A shallow protein surface that mixes greasy and charged groups poses an awkward problem: a binder has to cover the nonpolar parts without burying a charge or stranding a hydrogen-bonding group. The site here was such a surface, formed by helices and an adjoining loop on an HMA domain-containing protein from Cyclobacterium. The binder was a nanobody.

Target sequence: MTHLITANQKHQMVEVFKTNVSHPKNAKSLVEIIHRQFPAYRANFDLEDCDNILRVECAGKLPHAPYIIETLQRTGFHAEVLADEKENQEDTRG

Starting nanobody: EVQLVESGGGLVQAGGSLRLSCVASGIDVSDSVMAWYRQPPGNERDWVATIFEELINYADSVKGRFTVSRDNAKNTLYLQMNSLEPEDTATYYCWDFDTDIWGQGTLVTVSS

Predicted complex (target, then binder):
């Protein structure tokens, strides 16, 4: 059985951040702020993760991480791109 | 047309208080992501506080001394500044997220 992808299918590319955002209502407000500032992005938080993970996705290209970091900074929070530490041995660390 | 007009700046002695106002037109303050920034002489603009719905957040350097609030009936954003220090000397700006519009600024000078 062959799964054909149509010409209009979007490939979501995801950037992942650790943050200091811990309260659910702050996370909800920040998602709304991110969506207002970057209409092509979709964001969500995983607050059960000890790193208070923020995921930002965009169709067809990687979200521009410095814009997200700046957005959190402007609202009094911190975000940094999650380091690529647990890849297999063939992966090169930057 | 969106306009933000700050007022309430002036000269104050250290330990004193000021209340800044930002009157908005063309946007609804009750439904806006808004912030206060300040620009010390010869320096870059620094974030001070943000308000959006129930989210209110402050820079560490002003936490406990400054309070942001709004009066929706007057479409006005406020910054109450208490226990002022000389390091608080700056031009203070209000900013609207959705329009990326800044006010003209209001100067606060804190003398030692």
């Amino acid at each position: 059985m062959t799964h054909l992808i149509t010409a209009n299918q979007k490939h979501q590319m995801v950037e992942v951040f650790k943050t200091n955002v811990s309260h659910p209502k702050n996370a909800k407000s920040l998602v709304e702020i991110i969506h207002r500032q970057f209409p092509a992005y979709r964001a969500n938080f995983d607050l059960e993760d000890c790193d208070n993970i923020l995921r930002v996705e965009c169709a067809g290209k990687l979200p521009h991480a410095p814009y997200i970091i700046e957005t959190l900074q402007r609202t009094g929070f911190h975000a940094e791109v999650l380091a690529d530490e647990k890849e297999n041995q063939e992966d090169t660390r930057g | 047309e969106v306009q933000l007009v700050e007022s309430g700046g002036g000269l104050v002695q250290a330990g004193g208080s000021l209340r800044l106002s930002c009157v908005a037109s063309g946007i609804d303050v009750s439904d806006s992501v808004m912030a206060w920034y300040r620009q010390p002489p010869g320096n870059e603009r620094d974030w001070v506080a943000t308000i959006f719905e129930e989210l209110i957040n402050y820079a560490d350097s002003v936490k406990g001394r400054f309070t942001v609030s709004r009066d929706n009936a007057k479409n006005t954003l406020y910054l109450q500044m208490n226990s002022l220090e000389p390091e608080d000397t700056a031009t203070y700006y209000c900013w609207d997220f959705d329009t990326d519009i800044w006010g003209q600024g209001t100067l606060v000078t804190v003398s030692s």

Numbering runs sequentially along each chain and follows no antibody scheme. On the target, the helices presented nonpolar L30 and I33 among charged K25, E32 and R36, while the stretch from R74 to F77 offered backbone groups and an aromatic ring. Every structure and every verdict on binding here was computed, and none was measured. Each variant was made from the best design so far, the incumbent, and compared with it.

The first variant carried T50N in CDR2. The binder's threonine had hydrogen-bonded to the backbone of target R74 and rested against T75. I read the prediction as a loss for binding. The variant could not be placed on the target with confidence, so its contacts were unknown. Asparagine can also hydrogen-bond, but it is longer and lacks threonine's methyl branch, so it may have fitted this spot poorly.

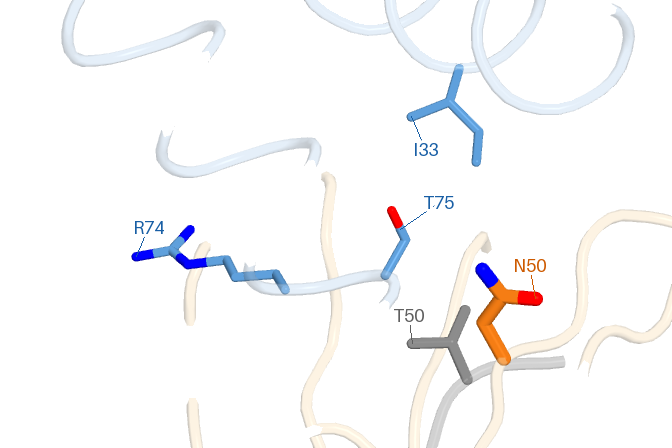
T50N is shown near target I33, R74 and T75, with the old side chain gray, the new one orange and target residues blue. These views use one predicted model apiece and draw its polar contacts as dashes; a bond that most other predictions lack is treated as absent in the text.

Next came L55I in CDR2 with F97L in CDR3. The leucine had touched target N26, S29 and F77, and the phenylalanine target I33 and Q37. The pair seemed, in the calculation, to hurt binding. No reliable pose emerged. Both substitutions preserved hydrophobicity, which suggested that shape mattered at one or both positions, though neither could be singled out.

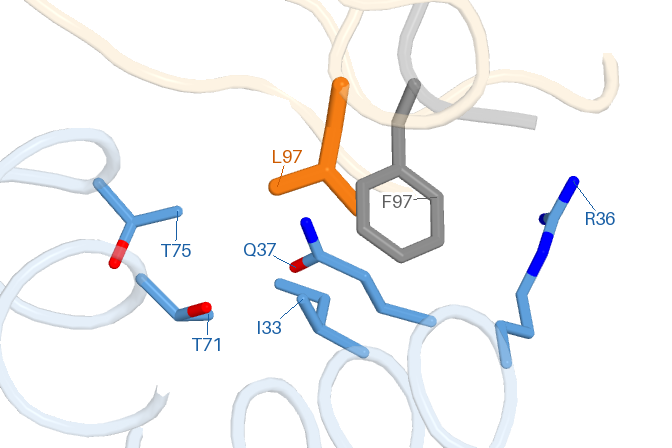
F97L is shown near target I33, R36, Q37 and T75.

F97M was then tried alone, again replacing the ring that lay against target I33 and Q37. The model said this greatly strengthened the interface, and the variant became the incumbent. The methionine packed only on Q37, and binder N57 lost its contact with target F77. Those lost contacts did not explain the gain. Possibly a slim, flexible side chain let the rest of the nanobody settle more comfortably.

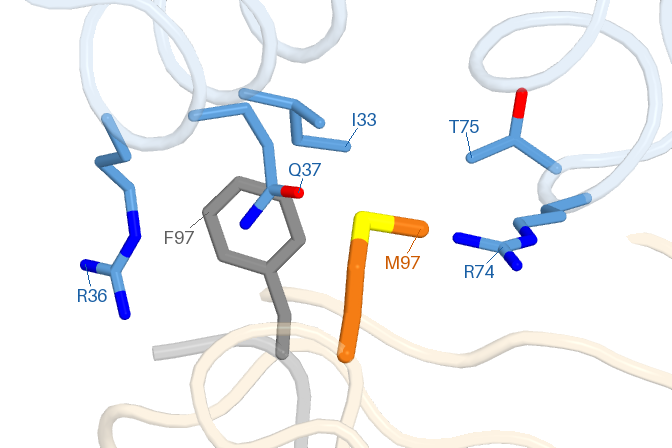
F97M is shown near target I33, R36, Q37, R74 and T75.

The following variant combined T50Y, F52A and L55K, all in CDR2. In the incumbent, T50 met target R74 and T75, F52 lay across target S29, E32, I33 and R36, and L55 now rested on target S29 and L30. With these substitutions, binding was predicted to be much poorer. There was no trustworthy pose to inspect. Added bulk, a missing ring and a new charge were all plausible causes, and this variant could not separate them.

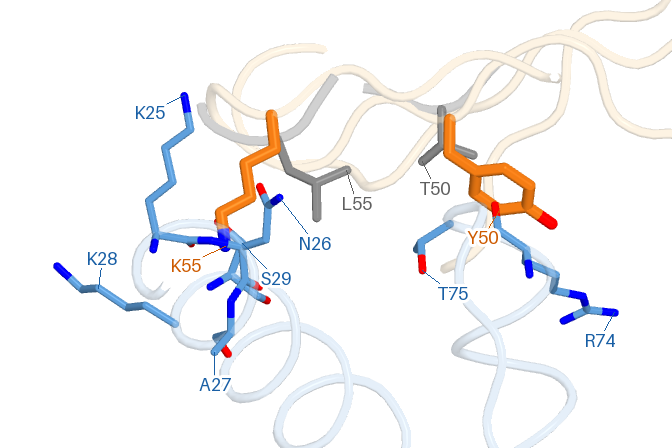
L55K and T50Y are laid onto the incumbent's pose near target K25, N26, S29, R74 and T75.

L55E put a carboxylate in place of the leucine that touched target S29 and L30. This binder was expected to hold the target far less avidly than the incumbent. It found no convincing placement. A charged group pays heavily for leaving water, and a patch containing a leucine probably offered little in return.

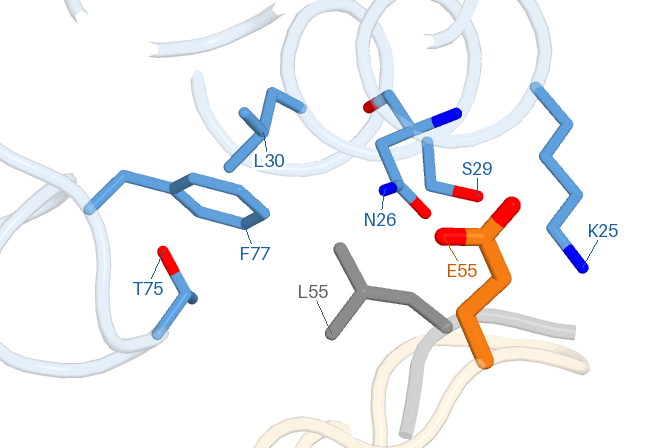
L55E is laid onto the incumbent's pose near target K25, N26, S29, L30 and F77.

D31S in CDR1, E54Q in CDR2 and D98Y in CDR3 together removed three acids. D31 had held target R36 through a backbone hydrogen bond and a salt bridge, and E54 had only grazed target K25. D98 had formed a salt bridge with R36 and a hydrogen bond to target Q37. As I read it, this was a predicted loss for binding. S31 kept the backbone bond, Q54 still grazed K25, and Y98 packed on R36, while binder F52 lost touch with that arginine. The disappearance of both salt bridges was a likely cause, although no substitution was isolated.

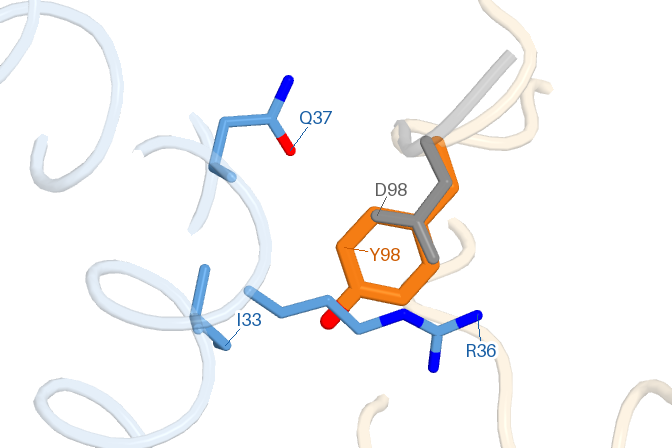
D98Y is shown near target I33, R36 and Q37.

L55K was then made by itself, placing a positive charge where leucine had contacted target S29 and L30. In the model it appeared to hurt binding badly. Again the pose was uncertain. Since glutamate had fared similarly, the trouble probably lay in replacing a nonpolar side chain with a charge of either sign.

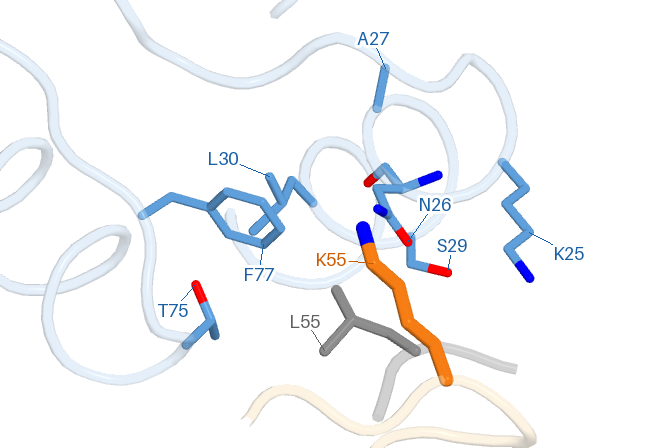
L55K is laid onto the incumbent's pose near target K25, N26, S29, L30 and F77.

F52A, also alone, removed the ring that spanned target S29, E32, I33 and R36. The model reported a greatly weakened interface. Alanine made no lasting contact with the target. Binder D31 also lost its salt bridge to R36, and binder E53 no longer lay close to E32. The ring had apparently both covered the helix and helped to position its neighbours.

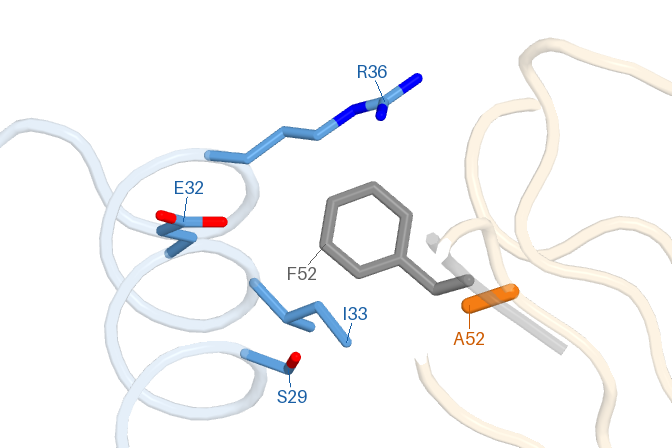
F52A is shown near target S29, E32, I33 and R36.

Another variant paired D28L in CDR1 with E53A in CDR2. D28 had made no steady contact, whereas E53 had sat near the like charge of target E32. With both made, predicted binding was comparable, and the incumbent stayed. Neither new side chain engaged the target. Binder M97 picked up target I33, while D31 lost its salt bridge to R36. Either the repulsion had cost little, or relieving it was offset by the other changes.

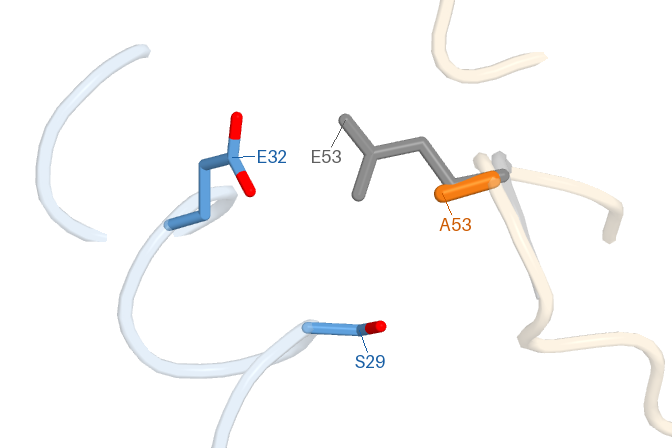
E53A is shown near target S29 and E32.

F52I exchanged the ring lying over target S29, E32, I33 and R36 for a branched aliphatic group. The resulting binder was predicted to bind far less avidly than the incumbent. No dependable pose was obtained. Taken with the alanine result, this suggested that being nonpolar was not enough, and that the helix needed the breadth of a flat ring.

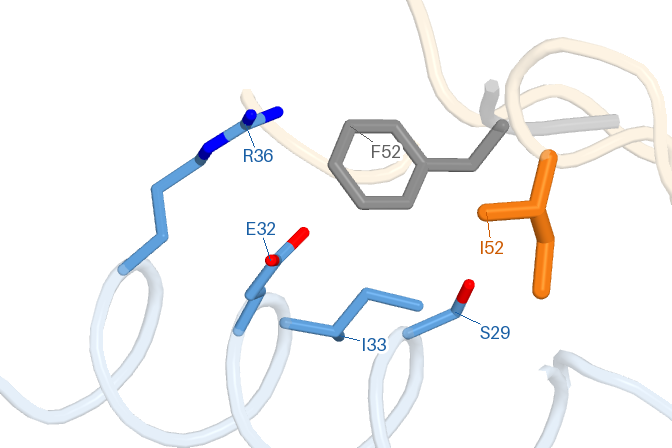
F52I is shown near target S29, E32, I33 and R36.

F52L, E54R and D98N came together. They altered the same ring, the glutamate at the fringe of target K25, and the aspartate bonded to target R36 and Q37. To my eye, the computed result was a large loss for binding. The complex could not be modelled confidently. This fitted the other replacements of F52, but an arginine near K25 or the neutralised aspartate could also have contributed.

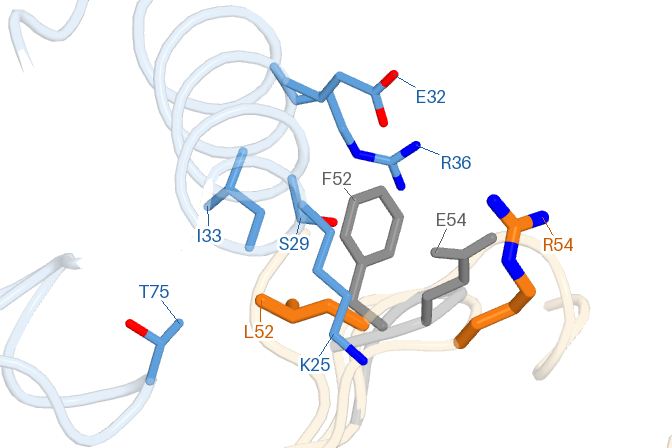
F52L and E54R are laid onto the incumbent's pose near target K25, S29, E32, I33 and R36.

D31E with D98R changed both acids that paired with target R36, of which D98 also bonded to target Q37. The combination seemed to hurt modelled binding. E31 retained the backbone hydrogen bond but formed no salt bridge, and R98 merely brushed Q37. Reversing a charge beside an arginine was the obvious suspect, although the longer acid at position 31 might have shared the cost.

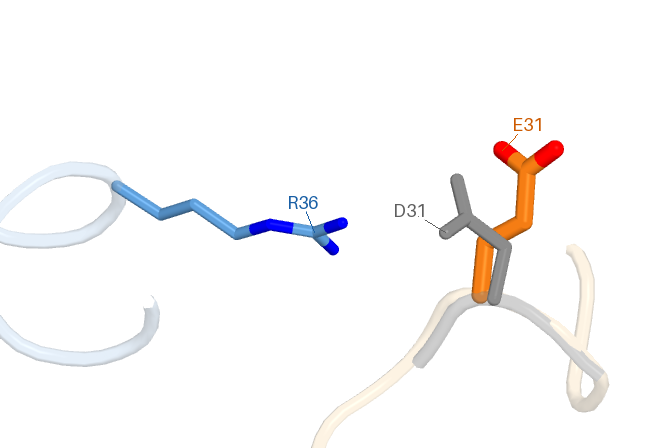
D31E is shown beside target R36.

N57S shortened a CDR2 residue that had hydrogen-bonded to the backbone of target T75 and G76. According to the model, it weakened the interface greatly. Serine kept the bond to T75 but lost that to G76, and a new contact between binder M97 and target I33 did not compensate. Asparagine's amide probably had the reach and geometry to bridge both backbone groups, as a short hydroxyl did not.

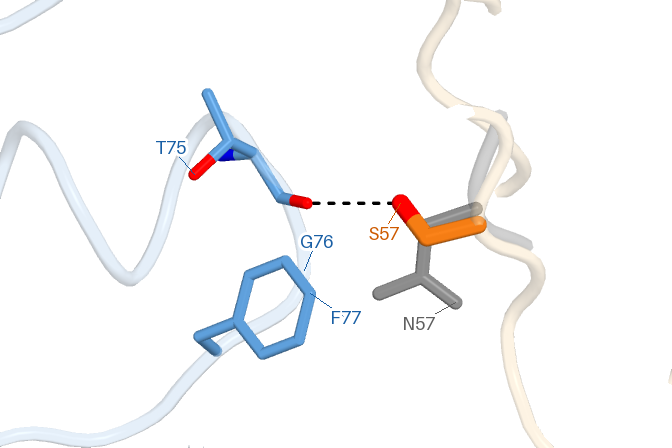
N57S is shown near target T75, G76 and F77.

V33I in CDR1 was paired with D100N in CDR3. The binder's valine had packed on the target's I33, while D100 had no persistent contact. With these substitutions, binding was predicted to be better, and the variant became the incumbent. The new isoleucine touched both target I33 and R36, whereas N100 remained out of contact. The extra carbon plausibly filled space beside the helix, but an indirect benefit from removing the charge could not be excluded.

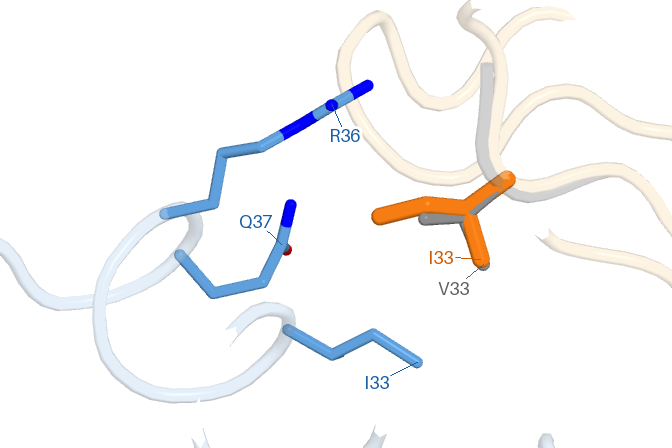
V33I is shown near target I33, R36 and Q37.

The next variant combined D31N, the reversion I33V, and T50D. Binder D31 had bonded to target R36, binder I33 had packed on target I33 and R36, and T50 had engaged target R74 and T75. This design was expected to bind much less avidly than the incumbent. Its placement was unresolved. Valine had served in earlier incumbents, so I suspected the other substitutions more, especially a carboxylate placed against the target's backbone.

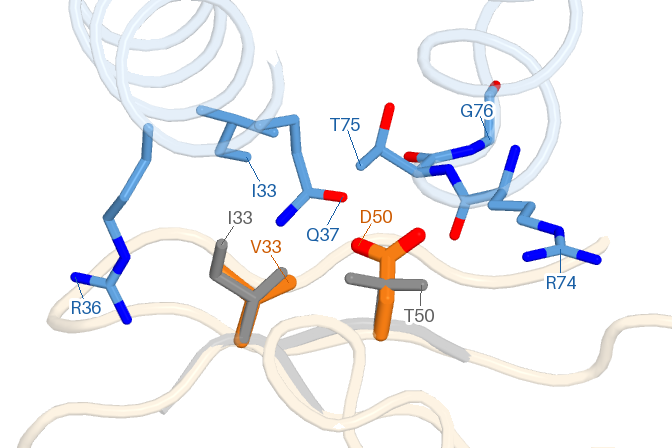
I33V and T50D are laid onto the incumbent's pose near target I33, R36, R74 and T75.

L55D replaced the leucine on target S29 and L30 with a short acid. I took the prediction as a large loss for binding. No credible pose was found. Aspartate thus behaved like glutamate and lysine, supporting the inference that this position disfavoured charge regardless of sign or length.

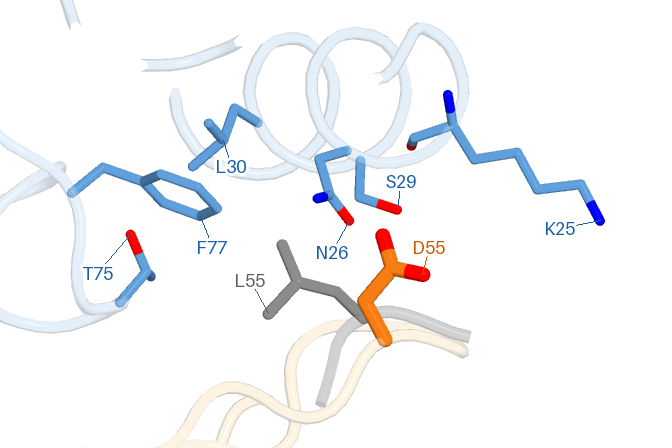
L55D is laid onto the incumbent's pose near target K25, N26, S29, L30 and F77.

S32A and M34L in CDR1 were combined with E53S in CDR2. Binder S32 had just brushed target R36, M34 had no steady contact, and E53 lay near target E32. Together they seemed to help predicted binding, and this variant became the incumbent. A32 still brushed R36, L34 stayed clear of the target, and S53 lightly touched target S29. Relief of repulsion may have helped, but the variant containing E53A had also removed that charge without a gain. Subtle changes in loop shape were possible too, and the contacts did not settle the matter.

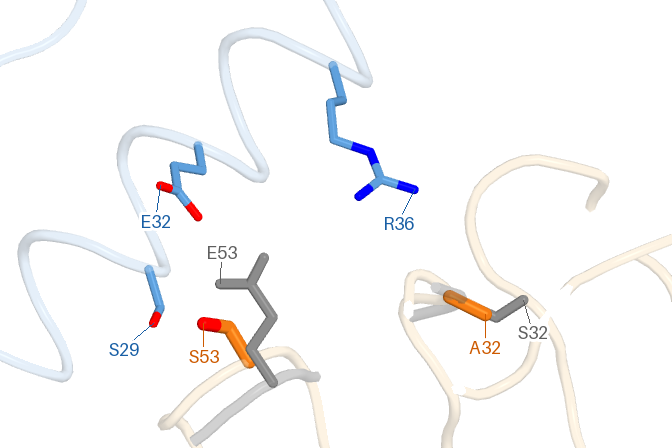
E53S and S32A are shown near target S29, E32 and R36.

That design was the best overall, with a confidently modelled interface and far better predicted binding than the start. It carried S32A, V33I, M34L, E53S, F97M and D100N.

Final nanobody: EVQLVESGGGLVQAGGSLRLSCVASGIDVSDAILAWYRQPPGNERDWVATIFSELINYADSVKGRFTVSRDNAKNTLYLQMNSLEPEDTATYYCWDMDTNIWGQGTLVTVSS

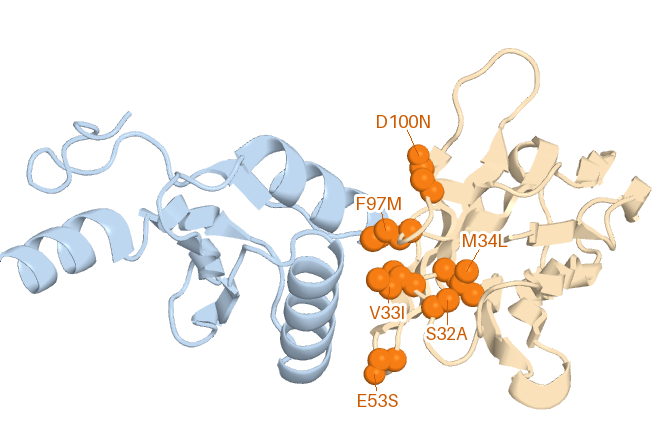
The whole final complex is shown with the target pale blue, the binder pale orange and the side chains that differ from the start as orange spheres.

For this target, the predictions favoured nonpolar cover on the helix, with well-placed polar groups around it. The binder's position 52 needed its aromatic ring over target S29, E32, I33 and R36, and position 55 did best with leucine against target S29, L30 and F77. Methionine outperformed phenylalanine at binder position 97, beside target Q37. Isoleucine suited binder position 33, although it never was tested alone.

Along target R74 to G76, the predictions favoured binder T50 and N57 for their hydrogen bonds to the backbone. Binder W47 and W95 also packed on this stretch but were never varied. Aspartates at binder positions 31 and 98 complemented target R36, though the evidence came from combined substitutions and the salt bridge from D31 appeared the more dispensable. The changes to avoid were a charge at position 55, a smaller aliphatic group at 52, a longer side chain at 50, a shorter one at 57, and losing both salt bridges to the target's R36.